The surface that the binder covered on its target, a DUF2284 domain-containing protein from Nickievirus, was largely helical, with leucine and aromatic side chains lying among several arginines. All structures and outcomes here came from a predictive model, and none was tested in the laboratory.

Target sequence: MIDANLRTLKVHEEHGYTMKNGMCSRCGYNELCRSQSDEVSACKAYEPVLAFQSLAGCELSFNTVRLGSAWSKRVKPGSTVALVNKAGEKLASAIVEAVRVGPRIEMIAEHAAANHLMVARKAQQPNAELTRVLRNLYGPNYLARAETMTVIYLRINE

Starting binder, a 70-residue minibinder: NEEDEPSALSIVDFIEFSMEFVAKTKDKKLAKEFKKQAKSFYENGNIENYSSHMEEFRELFDRLVEVLEQ

In silico complex, binder last:
Amino acid sequence: MIDANLRTLKVHEEHGYTMKNGMCSRCGYNELCRSQSDEVSACKAYEPVLAFQSLAGCELSFNTVRLGSAWSKRVKPGSTVALVNKAGEKLASAIVEAVRVGPRIEMIAEHAAANHLMVARKAQQPNAELTRVLRNLYGPNYLARAETMTVIYLRINE
Amino acid sequence: NEEDEPSALSIVDFIEFSMEFVAKTKDKKLAKEFKKQAKSFYENGNIENYSSHMEEFRELFDRLVEVLEQ
């Protein structure tokens, strides 16, 4: 069971905020793993965390989206990720089926209908509704400037 | 609420994206305030307060944009 309070990421102190090395501090098994170390640079059990409030809309293949391209470097097809809610509870492990990166407008147009939130809501206008979700989360100024989007296709790991 | 919540990595990504704006700003007090808030997140952030931290970063980023558009 994952600790209810996921560990805060430690970052590089450049500009006063430094992420410490250690893929283990970003792993969904962090509090449960007895092999973790700040020195680890590769791990077959590594499981990055994606915040999910529920598994509604995740019954089949589905996607989650993230602004920017950073997630395209964190996962690849075959990677396992932990889906963790606000209370710090792991809801499931999921397997990454595909990763797409591209202009935000195009990624929304192509992929919004399969986004787990849009599936769960049975959204009639998934492109507009997903855009509103992102605007509410990040604000209009950040969203307008985040021209790249990463789409991560997942399947719950039974 | 069924919306995605910010994750630690999403907040880190927001901070790193904002740093380009922090470096360019003529408002040195705002730049220092942003860096101070980022340090607070790295030192004190946890899942219970990610939303509060994200709200602060959104507000600071909006101010960075306003200054740069002057």

The binder's first and third helices lay against target W71, R74 and the stretch from L137 to R145, while its N-terminal loop reached target R66 and L117. Each variant was compared with the baseline, the best design up to that point.

The first swap, E20D in binder helix 1, was superior by the score. Neither side chain held a steady contact with the target, so the benefit was presumably indirect. The binder shifted, and its S7 gained a hydrogen bond to the backbone of target A51, and its S10 one to target W71. This variant became the baseline.

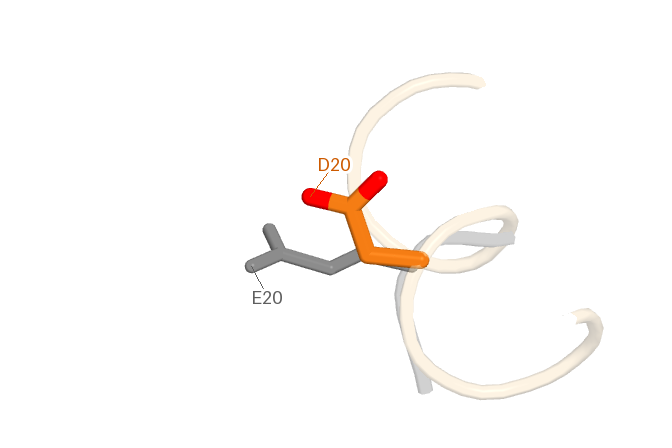
E20D, with no target residue near enough to draw; close-ups show old side chains in gray, new ones in orange and target residues in blue. The close-ups each come from a single predicted structure, whose polar contacts are dashed; the text goes by what most predictions agree on, which may be fewer bonds.

Pairing D4E in the N-terminal loop with V65D in helix 3 had a strongly negative predicted effect. Binder D4 had formed a salt bridge with target R66 and touched H116 and L117, while V65 had rested against target N141 and R145. The model could not place the variant reliably, and neither swap could be blamed individually.

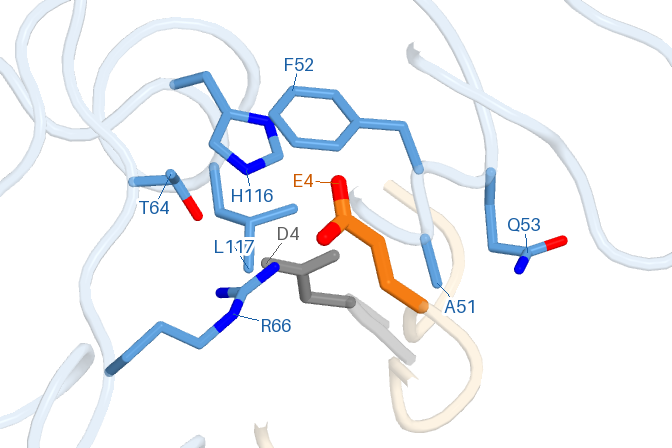
D4E overlaid on the baseline pose, near target R66, H116 and L117.

With F17H in helix 1 and M54F in helix 3, the binder was far less likely to bind, by the model. Its F17 had lain against target Y142 and R145, and M54 against Y138. No dependable binding arrangement emerged. A more polar ring at 17 or a stiffer side chain at 54 could have spoiled the fit.

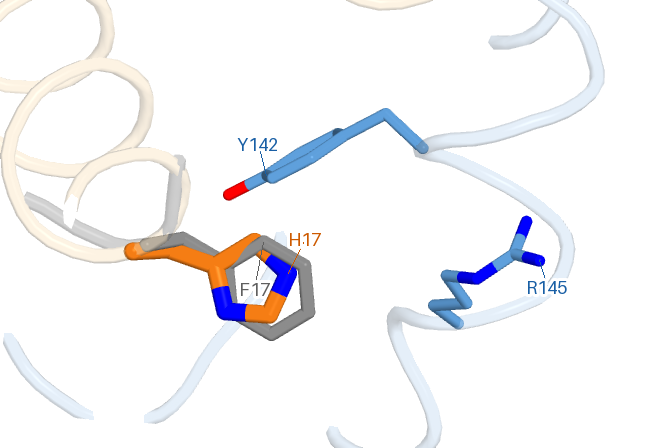
F17H overlaid on the baseline pose, beside target Y142 and R145.

F21K in helix 1, together with R58G in helix 3, was far inferior by the score. Binder F21 had only grazed target R145, but R58 had hydrogen-bonded to the backbone of target N136 and L137 and leaned on Y138. The variant's placement was uncertain. Glycine cannot make those side-chain bonds and tends to weaken helices, though the lysine may also have contributed.

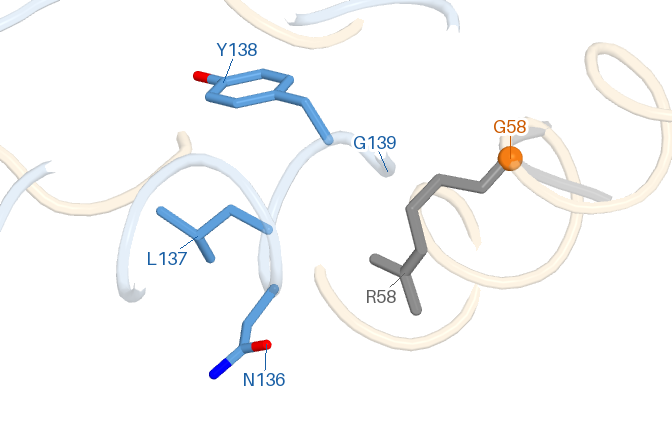
R58G overlaid on the baseline pose, with target N136 through G139.

For Y42W, in helix 2, the predicted effect was strongly negative. The tyrosine had no steady target contact, yet its replacement left the model unsure where the binder sat. The contacts did not explain this.

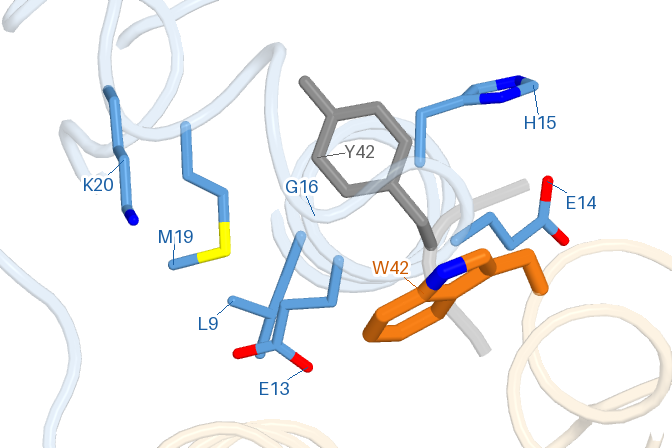
Y42W, with target residues including H15, M19 and K20.

Adding a hydroxyl through F14Y in helix 1 made binding much less likely, by the model. Both rings packed against target Y138 and Y142, and the tyrosine added a hydrogen bond to the Y138 backbone. However, the binder moved, separating its S10 from target W71 and its I47 from target V84. The new bond may have come at the expense of the wider fit.

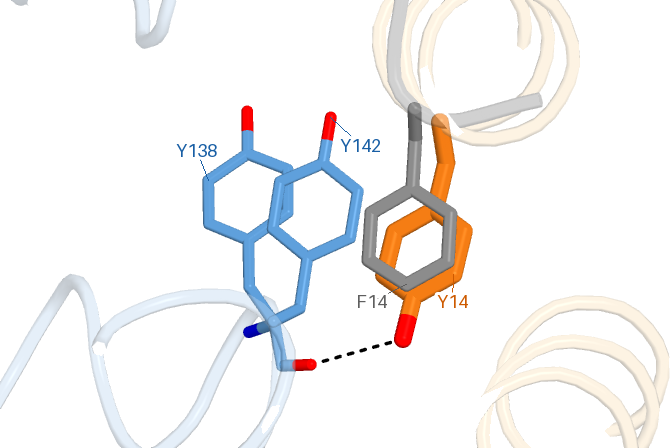
F14Y beside target Y138 and Y142.

D62N, in helix 3, scored as far inferior. Asparagine kept the hydrogen bond to target N141 and also packed against it, but the binder shifted and lost its links to target A51, W71 and V84. The swap removed a negative charge, which may have mattered on this arginine-rich surface.

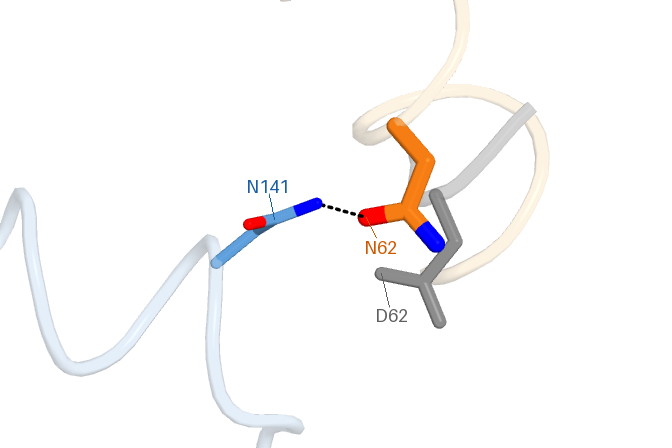
D62N beside target N141.

The next variant combined I47M, in the loop before helix 3, with Y50F in that helix, and its predicted effect was sharply negative. Binder I47 had nestled against target V84, N85 and K86, whereas Y50 had no steady partner on the target. With no trustworthy model of the complex, the cause remained open.

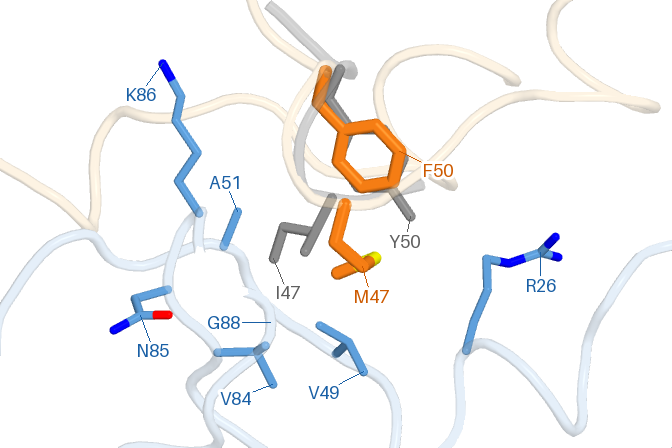
I47M and Y50F overlaid on the baseline pose, with target residues including V84, N85 and K86.

A38R, in helix 2, left the binder far less likely to bind, by the model. The alanine had made no lasting target contact, and the variant could not be positioned with confidence. A long, charged side chain might have disturbed the binder's own fold, but the contacts offered no explanation.

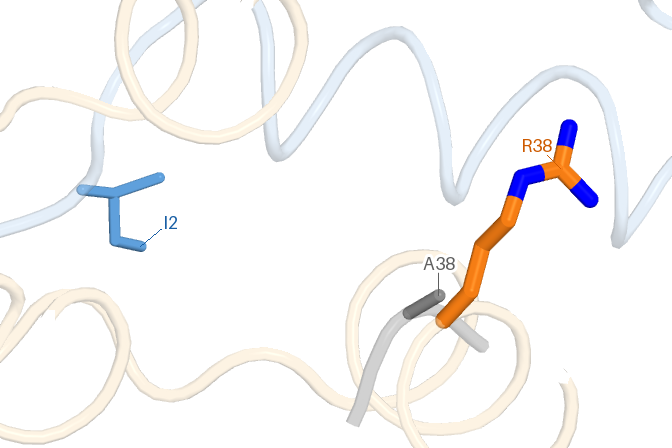
A38R near target I2.

S10D, in helix 1, was far superior by the score. Serine had hydrogen-bonded to target W71; aspartate kept that bond while also packing against target R66 and forming a salt bridge with it. A carboxylate can accept a hydrogen bond from tryptophan and pair with arginine at once, which probably explained the gain. Binder E3, E5 and S7 also picked up hydrogen bonds to target N136, Q53 and the V49 backbone, respectively, although binder F61 left target R145. The baseline now carried E20D and S10D.

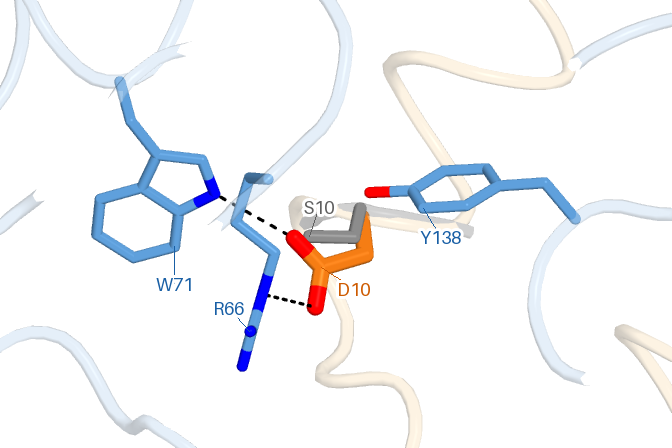
S10D among target R66, W71 and Y138.

Next door, L9I had a large negative predicted effect. Both side chains packed against target W71 and R74, while binder E3 traded its hydrogen bond to target N136 for a salt bridge with R121. These contacts hardly accounted for the drop. Isoleucine branches closer to the backbone and may have suited the helix less well.

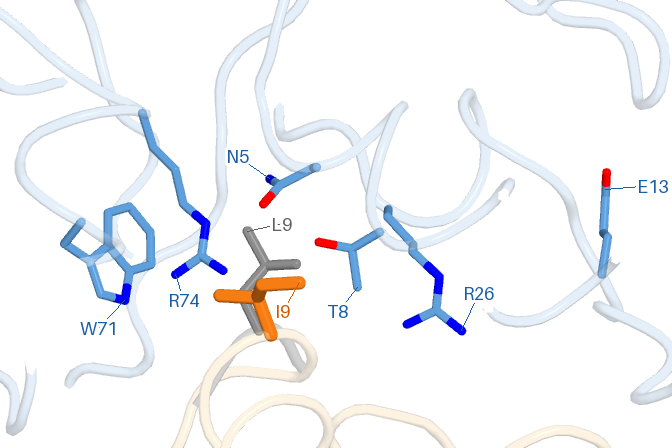
L9I, with target residues including W71 and R74.

By the score, M19R in helix 1 was inferior. Methionine had packed against target I2, whereas arginine only brushed target L6, and binder E5 lost its hydrogen bond to target Q53. A charged group was plausibly a poor match for these nonpolar neighbors.

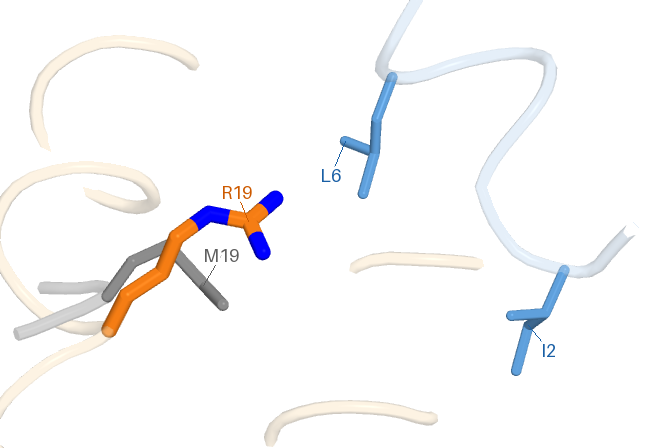
M19R near target I2 and L6.

P6Y in the N-terminal loop and S51W in helix 3 together made binding less likely, by the model. Proline had rested on target L137; tyrosine did too, adding a hydrogen bond to its backbone and contact with Y138. Position 51 went from skimming target K86 to skimming N136. Meanwhile, binder residues 3 to 5 lost contacts with target N136, L117 and Q53, suggesting that the added bulk, or the loss of proline's rigidity, unsettled the loop.

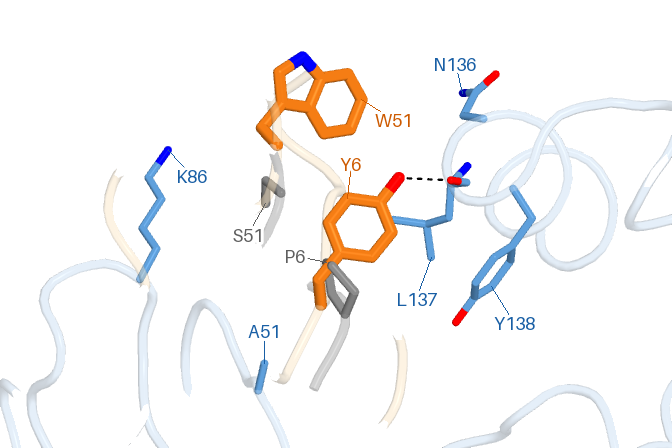
P6Y and S51W, with target residues including K86, N136, L137 and Y138.

The predicted effect of F14M, in helix 1, was negative. Methionine still touched target Y142 but no longer Y138, although binder F61 regained target R145. Taken with F14Y, this suggested that the site preferred a plain aromatic ring spanning both tyrosines.

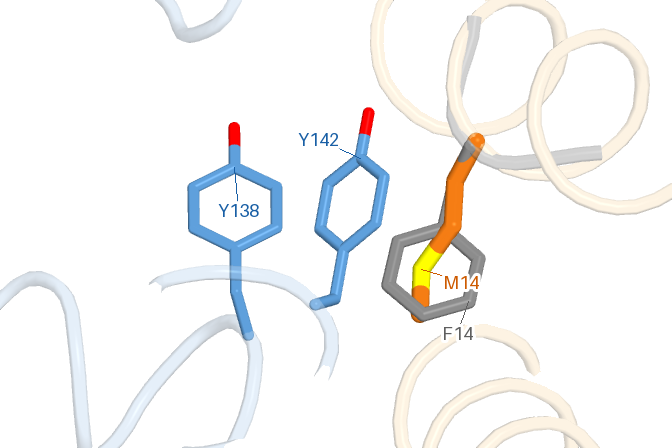
F14M beside target Y138 and Y142.

A variant carrying D10A and F17R, both in helix 1, proved far inferior by the score. Alanine gave up the bonds to target R66 and W71 and only glanced off Y138. Arginine kept contact with target Y142 but lost R145, whose charge it shared. The binder shifted, and its D4 also lost the salt bridge to target R66. Either swap could have done the damage.

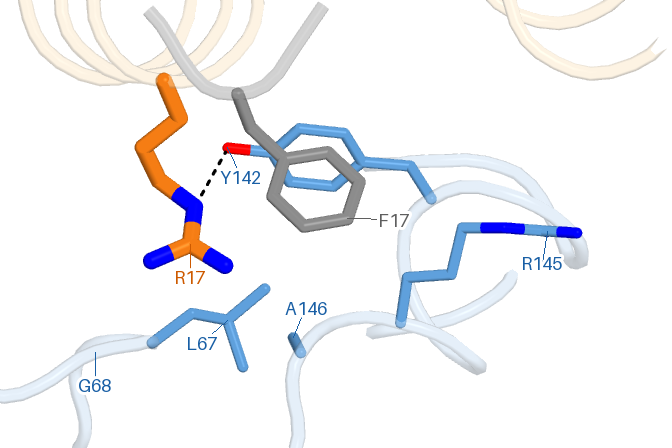
F17R, with target residues including Y142 and R145.

With D62T in helix 3, the model judged binding less likely. Threonine preserved the hydrogen bond to target N141, as asparagine had. Since both neutral replacements fared worse, aspartate's charge may have counted, though no salt bridge was seen at this position.

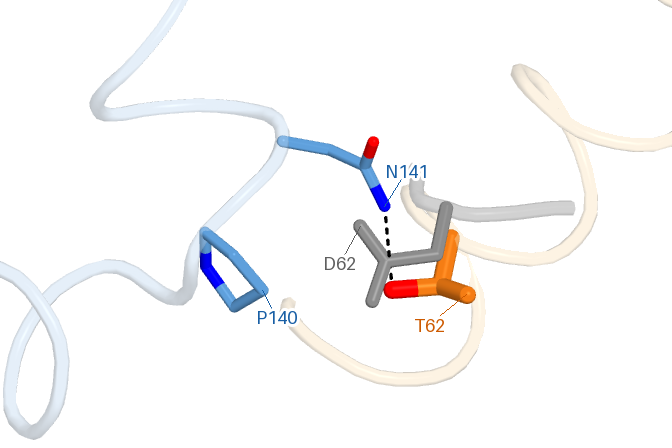
D62T beside target P140 and N141.

E5A, in the N-terminal loop, had an essentially neutral predicted effect. Glutamate had packed against target A51 and Q53 and hydrogen-bonded to the latter; alanine made only faint contacts. Elsewhere, binder E48 reached target A87 and E3 let go of target N136. The glutamate seemed dispensable, and the baseline stayed unchanged.

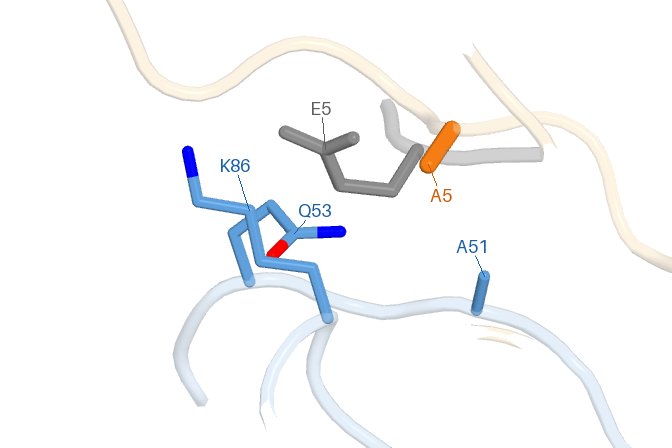
E5A near target A51, Q53 and K86.

D4M in the N-terminal loop, combined with N46Q in the loop after helix 2, was superior by the score. Aspartate's salt bridge to target R66 and contacts with H116 and L117 gave way to methionine packing against R66, V133, L134 and L137. Position 46 went from no steady contact to a light touch on target N21, and binder E2 gained hydrogen bonds to target S54. With binder D10 already pairing with R66, nonpolar packing may have been more useful at position 4, though the swaps were never separated. Both joined the baseline.

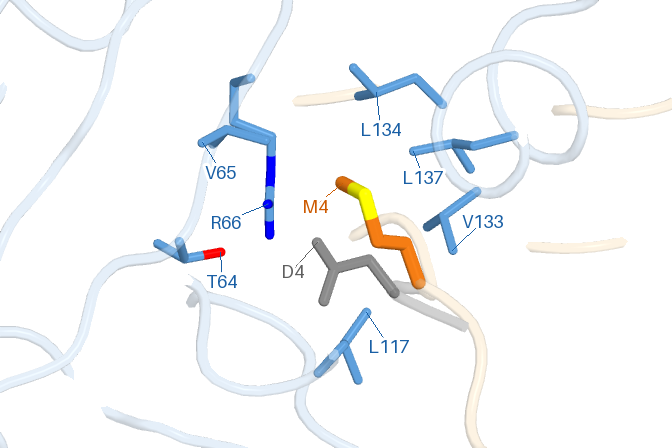
D4M among target residues including R66, V133, L134 and L137.

F61S, in helix 3, made the binder much less likely to bind, by the model. Phenylalanine had packed against target N141 and Y142, and with serine no reliable placement was found. The small polar side chain probably left a gap in the aromatic cluster.

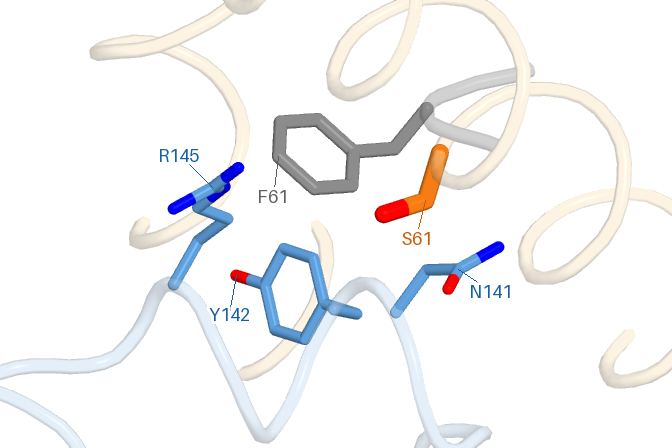
F61S near target N141, Y142 and R145.

The best design overall carried D4M, S10D, E20D and N46Q. It was far superior to the start by the score, and its interface was predicted with confidence.

Final binder: NEEMEPSALDIVDFIEFSMDFVAKTKDKKLAKEFKKQAKSFYENGQIENYSSHMEEFRELFDRLVEVLEQ

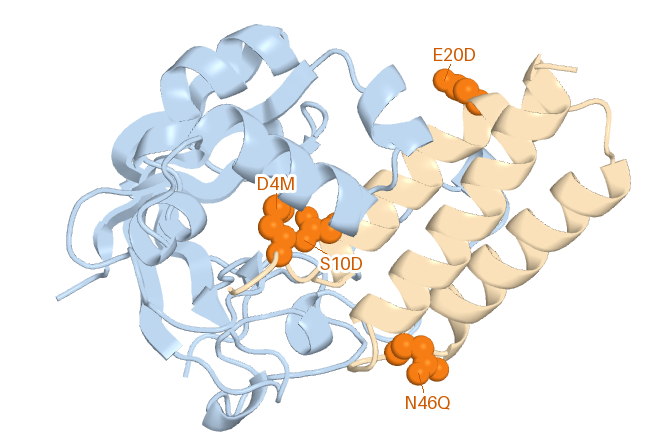
The final complex, with the target pale blue, the binder pale orange and side chains that differ from the start as orange spheres.

For this target, the predictions favored aspartate at binder position 10, engaging target R66 and W71, with leucine at 9 against W71 and R74. They favored phenylalanines at binder 14 and 61 around target Y138 and Y142, and aspartate at 62 beside target N141. Support for binder M4 against target V133, L134 and L137, F17 against Y142 and R145, and R58 along the N136 and L137 backbone came only from paired swaps. Binder D13 and E69 formed salt bridges with target R74 and R145 but were never varied, and the benefit of D20 appeared indirect.

The predictions argued against shrinking or adding polarity to the aromatic cluster, removing the charge at binder 62, placing arginine at 19, and enlarging helix 2 residues 38 and 42. An extra hydrogen bond was no guarantee of improvement when it came with losses elsewhere in the interface.